The target is a sensor of an ECF-type sigma factor from Planktosalinus, possibly a single domain of it: MKKTTILFILALSVVSIGFGQKKSHDEIKALKTAFITQQLELTSSEAEKFWPVYNSYDSEIHKLRKEYRDHVKTAFEGDMDTVSQQDAAEILQHIKQHREKENRLETQLESDLVKQLGAKRVLKLKKAEYDFKMQLLKKYRGRKK

The starting design is a 68-residue minibinder: MNPDYLDFDQKLILIDAAEEAKDKLEKNGASDEEIVKAAVLKFIVITGNTDPEEVIEAIEFVEELLKQ

This is the structural model for those sequences.
Amino acid sequence: MKKTTILFILALSVVSIGFGQKKSHDEIKALKTAFITQQLELTSSEAEKFWPVYNSYDSEIHKLRKEYRDHVKTAFEGDMDTVSQQDAAEILQHIKQHREKENRLETQLESDLVKQLGAKRVLKLKKAEYDFKMQLLKKYRGRKK
Amino acid sequence: MNPDYLDFDQKLILIDAAEEAKDKLEKNGASDEEIVKAAVLKFIVITGNTDPEEVIEAIEFVEELLKQ
């Protein structure tokens, strides 16, 4: 029942625009965690070290991206004809700084995980992350006509 | 309506990918579903670090683009 329910809800979320968005995100995170655990074949000892680091990164990048989206949304919803040259320059600098911050977080995660698991298993992690996203996309069904 | 989950750069990538997918696939009779999948696939490949939640949001964004 529970596994079938999770899979069914995920499939419905992919098909329905905006359907259960809050529920979909929590369930996608749980499915991603299970998928990565399986694909990396982590031992219990390895998992105890891996997940705190991975989850910390995930939390930080999510927070950084939200702050960026909110900032840029405010800037771009305004009338561009009223944006001063100085305001435009500050917005462009903020965009650049955000990209730099994302890159630093990603590089730090990779370095930390290579120390824990070695480069081959970090590459497997990247493949697992890609494969999970492909699985979500493969299960997507559009509107029936 | 407008998802707040995608930033401006991601939306620009999706617009470009959706236009490319539509141009390439409509002449072969592709469905909207196939066009959405192609556009979102390109988005995932180009960005490299898209979250799974952002895949769902990208699908919705491209679906909305195709209505227009």

The site is largely helical. The binder's N-terminal loop and first helix meet target Y68, R69 and F76, its second helix lies along Y130, M134, L137 and Y140, and its third runs from H25 and I28 to Y140. Target R65 and K133 hold the loop between the last two helices. All structures and binding effects described here are computed, and none is measured.

## Variant 1: E57H

Binding under E57H is predicted to be severely impaired. Binder E57, in helix 3, hydrogen-bonds to target Q21 and H25, whereas the histidine variant cannot be placed reliably. Histidine may fit poorly here, although the lost bonds need not be the cause.

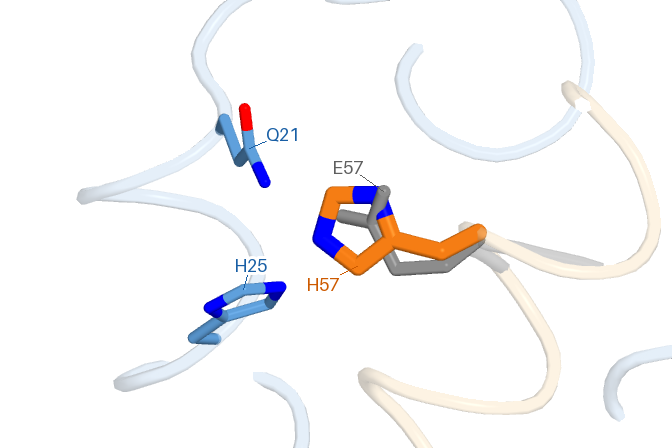
E57H overlaid on the earlier pose, with the old side chain gray, the new one orange, and target Q21 and H25 blue. The close-ups each come from a single predicted structure, whose polar contacts are dashed; the description keeps to bonds found in a majority of the models.

## Variant 2: D4P, K42R, T50S

After D4P, K42R and T50S, predicted binding improves, and all three are carried forward. Binder P4 gives up a salt bridge to target K73, but both loop positions keep their backbone hydrogen bonds, P4 to target R69 and S50 to K133. Position 42, in helix 2, makes no lasting contact either way. Elsewhere, binder N49 gains a hydrogen bond to target E102, while Y5 loses target H62 and E57 loses Q21. No single change can take the credit.

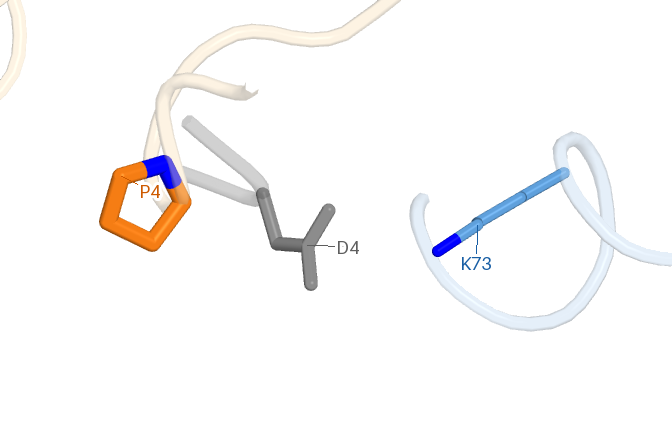
D4P beside target K73.

## Variant 3: F8L, E33Q, E57L

The F8L, E33Q, E57L variant is predicted to bind far less tightly than the best design so far, and its placement is uncertain. Binder F8 rests against target F76 and E33 pairs with target R141, while E57 by now has no stable partner. Losing the aromatic ring or the charge pair could be responsible.

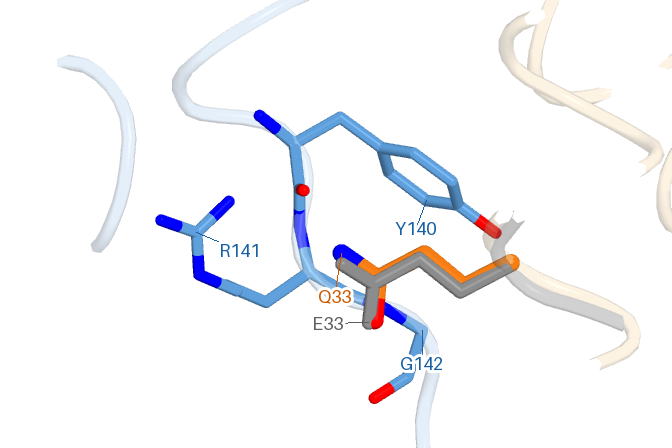
E33Q overlaid on the earlier pose, near target Y140, R141 and G142.

## Variant 4: E33R, E54P, I56M

If E33R, E54P and I56M are introduced, binding is expected to weaken sharply, with no dependable arrangement of the complex. Binder E33 and E54 form salt bridges with target R141 and R65, and I56 contacts target I28. Charge reversal, a proline in helix 3 and altered packing are all plausible costs.

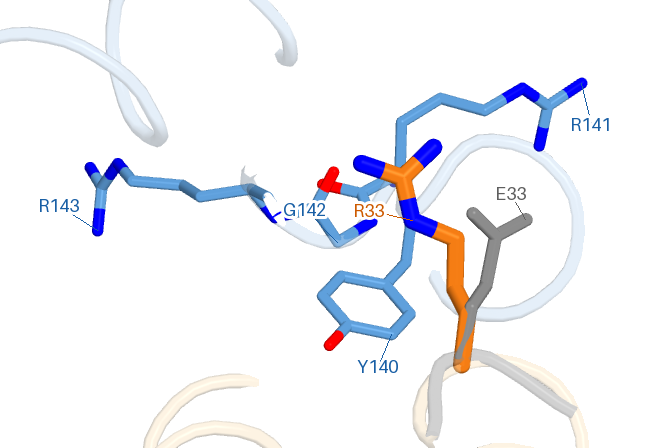
E33R overlaid on the earlier pose, near target Y140 through R143.

## Variant 5: V45Q

Predicted binding under V45Q is preserved, and the change is not kept. Neither side chain at this helix 2 position engages the target steadily, which probably explains the tolerance.

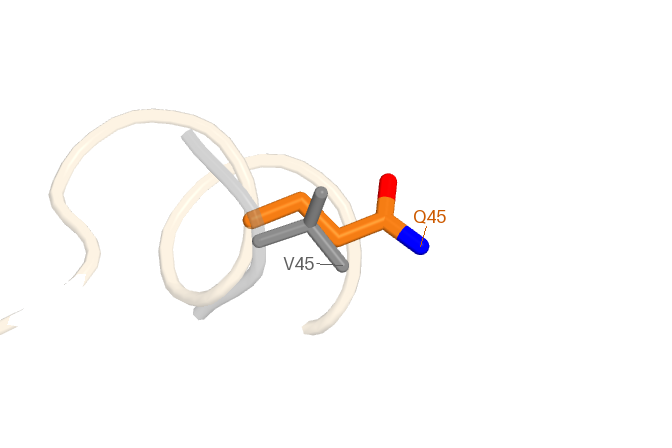
V45Q, with no target residue close enough to draw.

## Variant 6: S50R, I56V

After S50R and I56V, computed binding falls steeply, and the binder has no clear position. Binder S50 bonds to target K133 through the backbone, so arginine may bring bulk and positive charge too near that lysine. Valine may also shorten the reach of position 56 toward target I28.

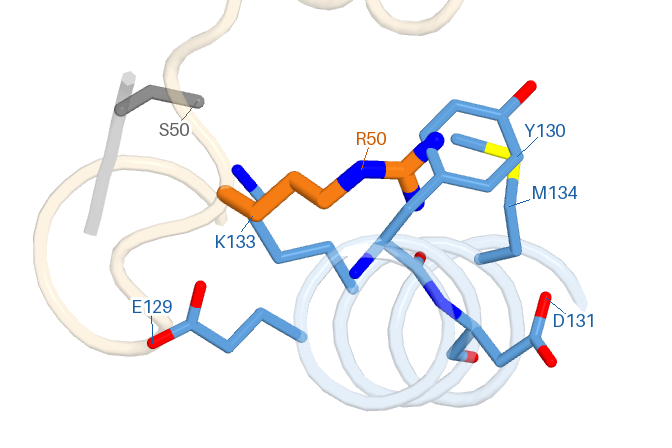
S50R overlaid on the earlier pose, near target Y130, K133 and M134.

## Variant 7: V36A

The modelled complex with the V36A variant is much weaker, and its geometry is unresolved. Binder V36, in helix 2, sits against target Y140. Alanine lacks two of its methyl groups and probably leaves the ring poorly covered.

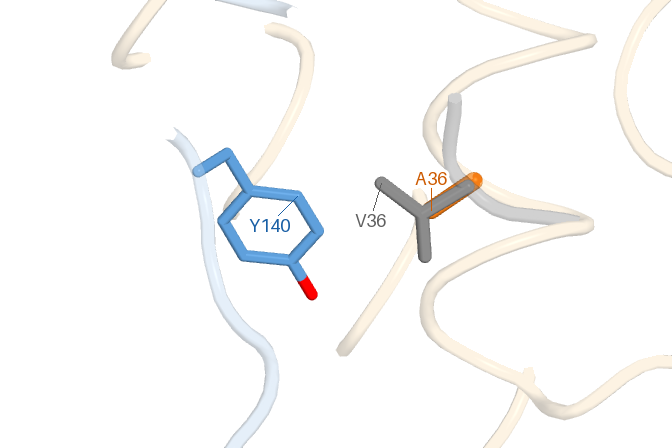
V36A overlaid on the earlier pose, beside target Y140.

## Variant 8: E63R

If E63R is introduced, predicted binding weakens greatly, and no trustworthy placement remains. Binder E63, in helix 3, both touches and hydrogen-bonds to target Y140. Arginine presumably cannot replace the carboxylate as an acceptor, and its charge may suit this basic stretch of the target poorly.

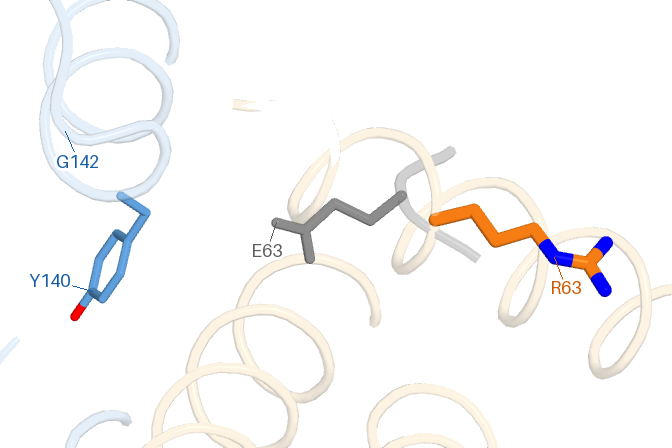
E63R with target Y140 and G142.

## Variant 9: S50P, E53L

Binding under S50P and E53L is predicted to be heavily impaired, leaving the complex ill defined. Binder S50 makes the backbone bond to target K133, and E53 hydrogen-bonds to target H25. Proline may distort the loop, but its effect cannot be separated from that of leucine.

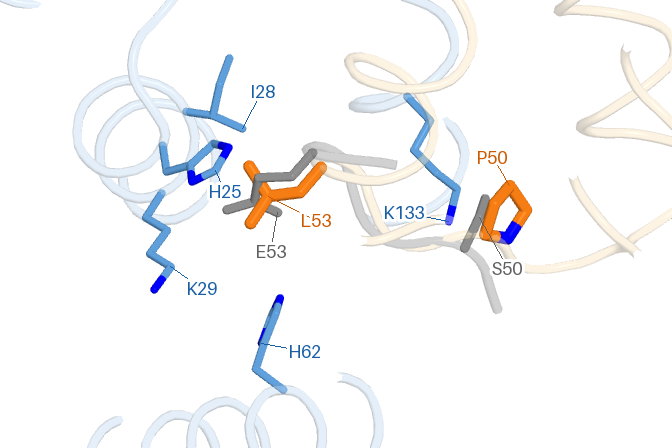
E53L and S50P among target H25, I28, K29, H62 and K133.

## Variant 10: I44V

After I44V, expected binding is greatly reduced, and the binder cannot be positioned with confidence. Binder I44, in helix 2, lies against target Y130 and K133. Valine is only one carbon smaller, which suggests a demand for close fit.

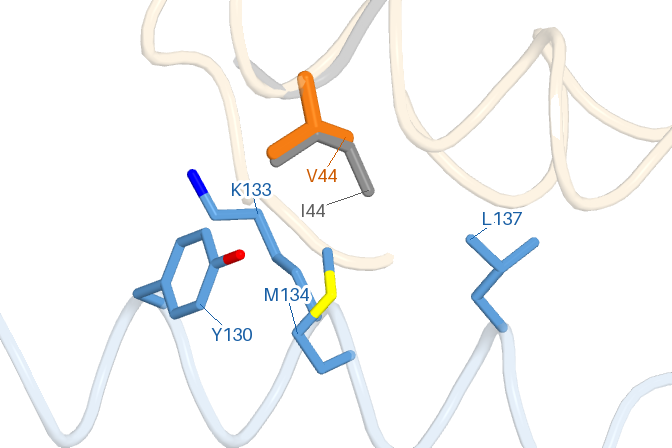
I44V overlaid on the earlier pose, near target Y130, K133, M134 and L137.

## Variant 11: D51T, E53F

The D51T, E53F variant is predicted to bind more tightly and becomes the best design so far. Binder D51 gives up its bonds to target H62 and R65, and threonine only grazes R65 and K133. F53 loses the hydrogen bond to target H25 but lies against both H25 and I28. The binder shifts: Y5 regains target H62, while N49 loses E102 and P52 loses I28. Aromatic packing may outweigh the lost polar bonds, though neither change is tested alone.

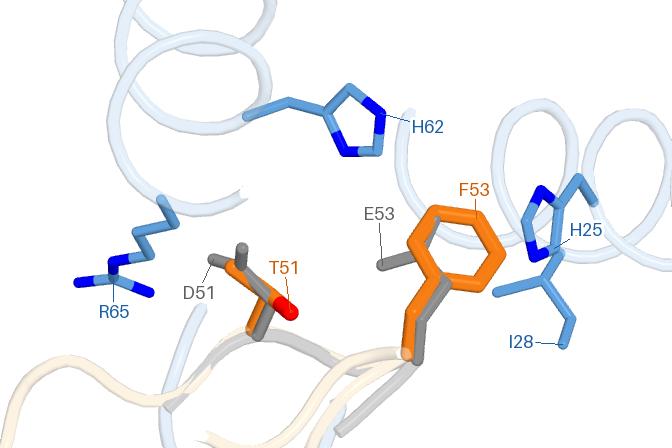
E53F and D51T with target H25, I28, H62 and R65.

## Variant 12: E60N

If E60N is introduced, binding is expected to stay about the same, and E60 is retained. This helix 3 position has no persistent target contact before or after, so its charge seems dispensable.

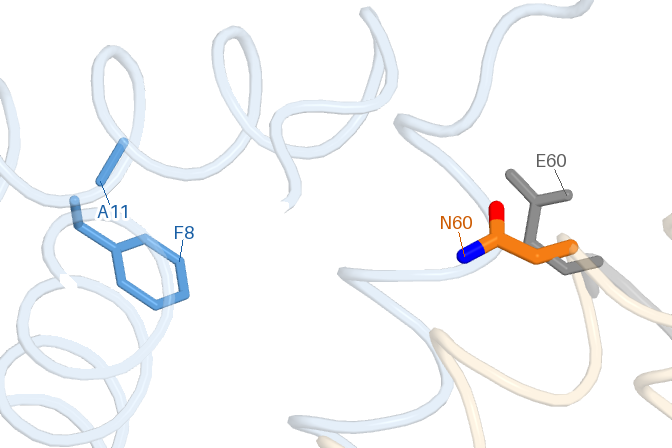
E60N with the target's F8 and A11.

## Variant 13: L6D

Modelled binding under L6D is strongly impaired. Binder L6, in the N-terminal loop, only brushes target R69, whereas aspartate forms a salt bridge with K73. The binder shifts, however, and P4, Y5 and E33 lose contacts with target R69, H62 and G142, respectively. The new pair appears to come at the expense of a better overall fit.

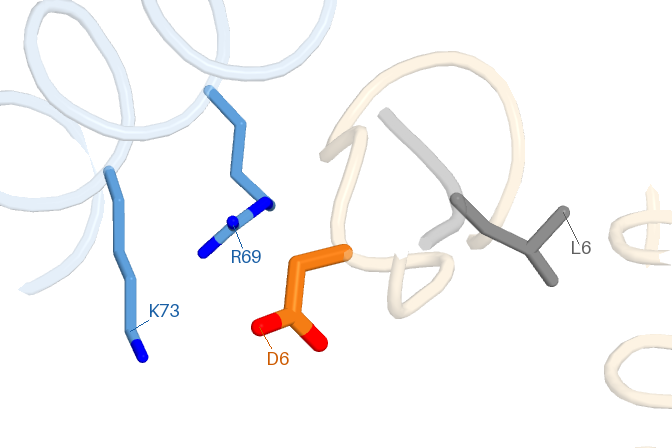
L6D with target R69 and K73.

## Variant 14: E60P

After E60P, predicted binding is essentially unchanged, and the change is dropped. Position 60 still holds no steady contact, while binder E33 gains some packing against target G142. Proline usually disturbs a helix, and the contacts do not explain its tolerance here.

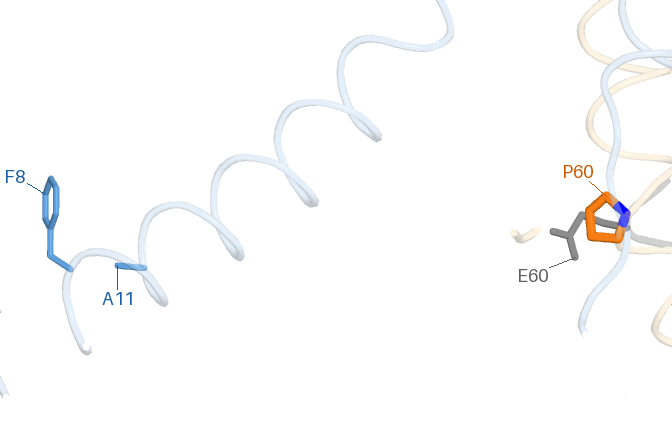
E60P with the target's F8 and A11.

## Variant 15: D9N, V36A, E54S

The D9N, V36A, E54S variant is computed to bind far less tightly, with no settled orientation. The changes remove the charges that pair binder D9 with target R99 and E54 with R65, and trim the side chain against target Y140. V36A is damaging alone in variant 7 and may suffice here.

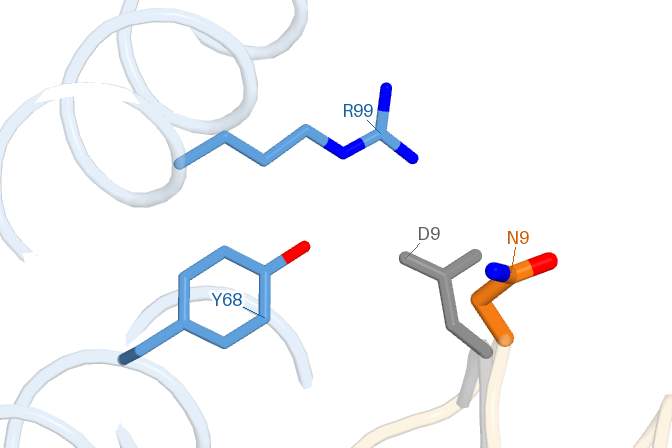
D9N overlaid on the earlier pose, near target Y68 and R99.

## Variant 16: D7M

If D7M is introduced, predicted binding improves, and the change is carried forward. Binder D7, in the N-terminal loop, contacts target Y68, while methionine reaches both Y68 and R65. Its flexible, nonpolar chain probably suits the tyrosine ring and the aliphatic stem of the arginine.

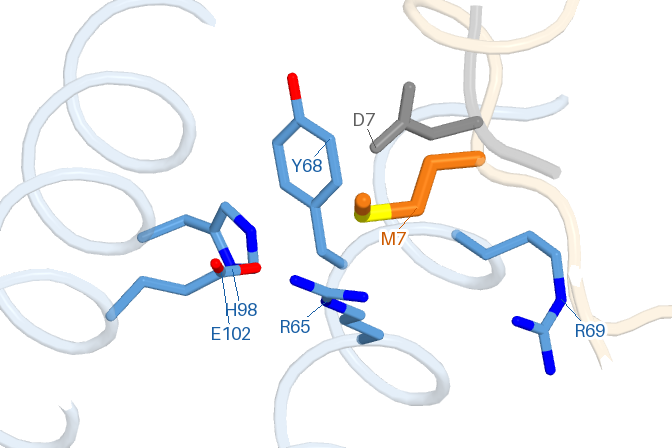
D7M among target R65, Y68, R69, H98 and E102.

## Variant 17: N2D, M7S, K37A

Binding under N2D, M7S and K37A is predicted to be severely impaired. Binder position 2 leaves target H25 for a glancing contact with K73, and S7 keeps target Y68 but exchanges R65 for R69. In helix 2, A37 touches target R141 without the lysine's like charge, but forfeits its packing and hydrogen bond with Y140. Binder E33 gains target K144 and loses its bond to G142. The losses at positions 7 and 37 may both contribute.

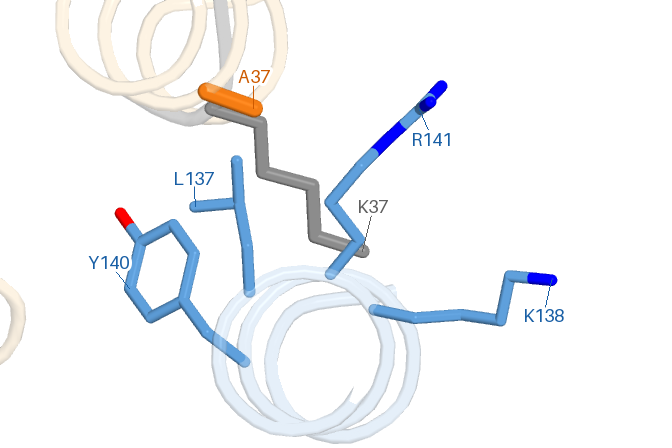
K37A with target L137, K138, Y140 and R141.

## Variant 18: L12Q

After L12Q, computed binding improves, and the change is kept. Neither residue at this helix 1 position contacts the target consistently, and binder D9 loses a hydrogen bond to target Y68. The contacts do not explain the gain.

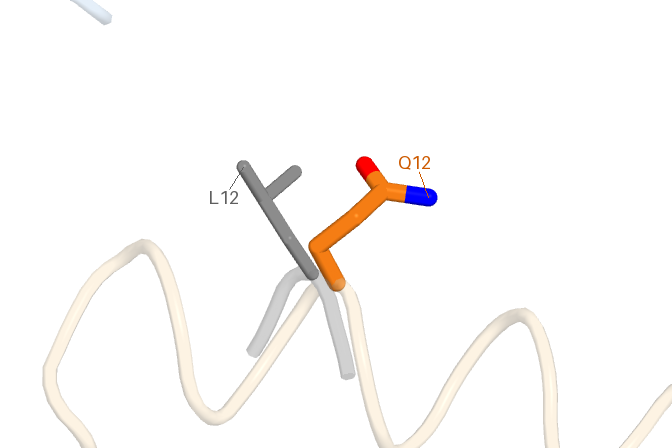
L12Q, with no target residue close enough to draw.

## The final design

Variant 18 is the best overall and is predicted to bind far better than the start, with a confidently modelled interface. It carries D4P, D7M, L12Q, K42R, T50S, D51T and E53F: MNPPYLMFDQKQILIDAAEEAKDKLEKNGASDEEIVKAAVLRFIVITGNSTPFEVIEAIEFVEELLKQ

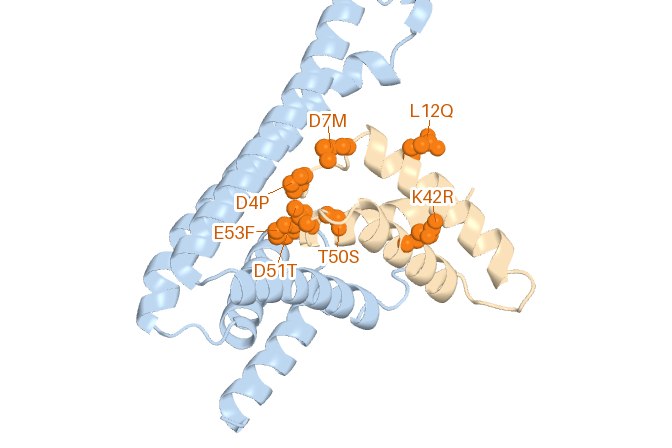
The final complex, with the target pale blue, the binder pale orange and the side chains that differ from the start as orange spheres.

The predictions favor close packing along the target from Y130 to Y140. Binder V36, V40, L41, I44, V55 and I59 supply the nonpolar surface, and V36 and I44 appear to need their full size. E33, K37 and E63 add polar bonds around target Y140 and R141, although only E63 is tested alone.

Elsewhere they favor a long nonpolar side chain at binder position 7, against target R65 and Y68. Combined changes give weaker support for aromatic rings at position 8, against target F76, and at 53, against H25 and I28. The same holds for a small residue at 50 beside target K133, an acid at 54 facing R65, and isoleucine at 56 against F19 and I28.

Binder positions 45 and 60 tolerate the changes tried. The predictions disfavor trimming V36 or I44, arginine at 63, histidine at 57, and aspartate at 6, where a new salt bridge comes with the loss of established contacts.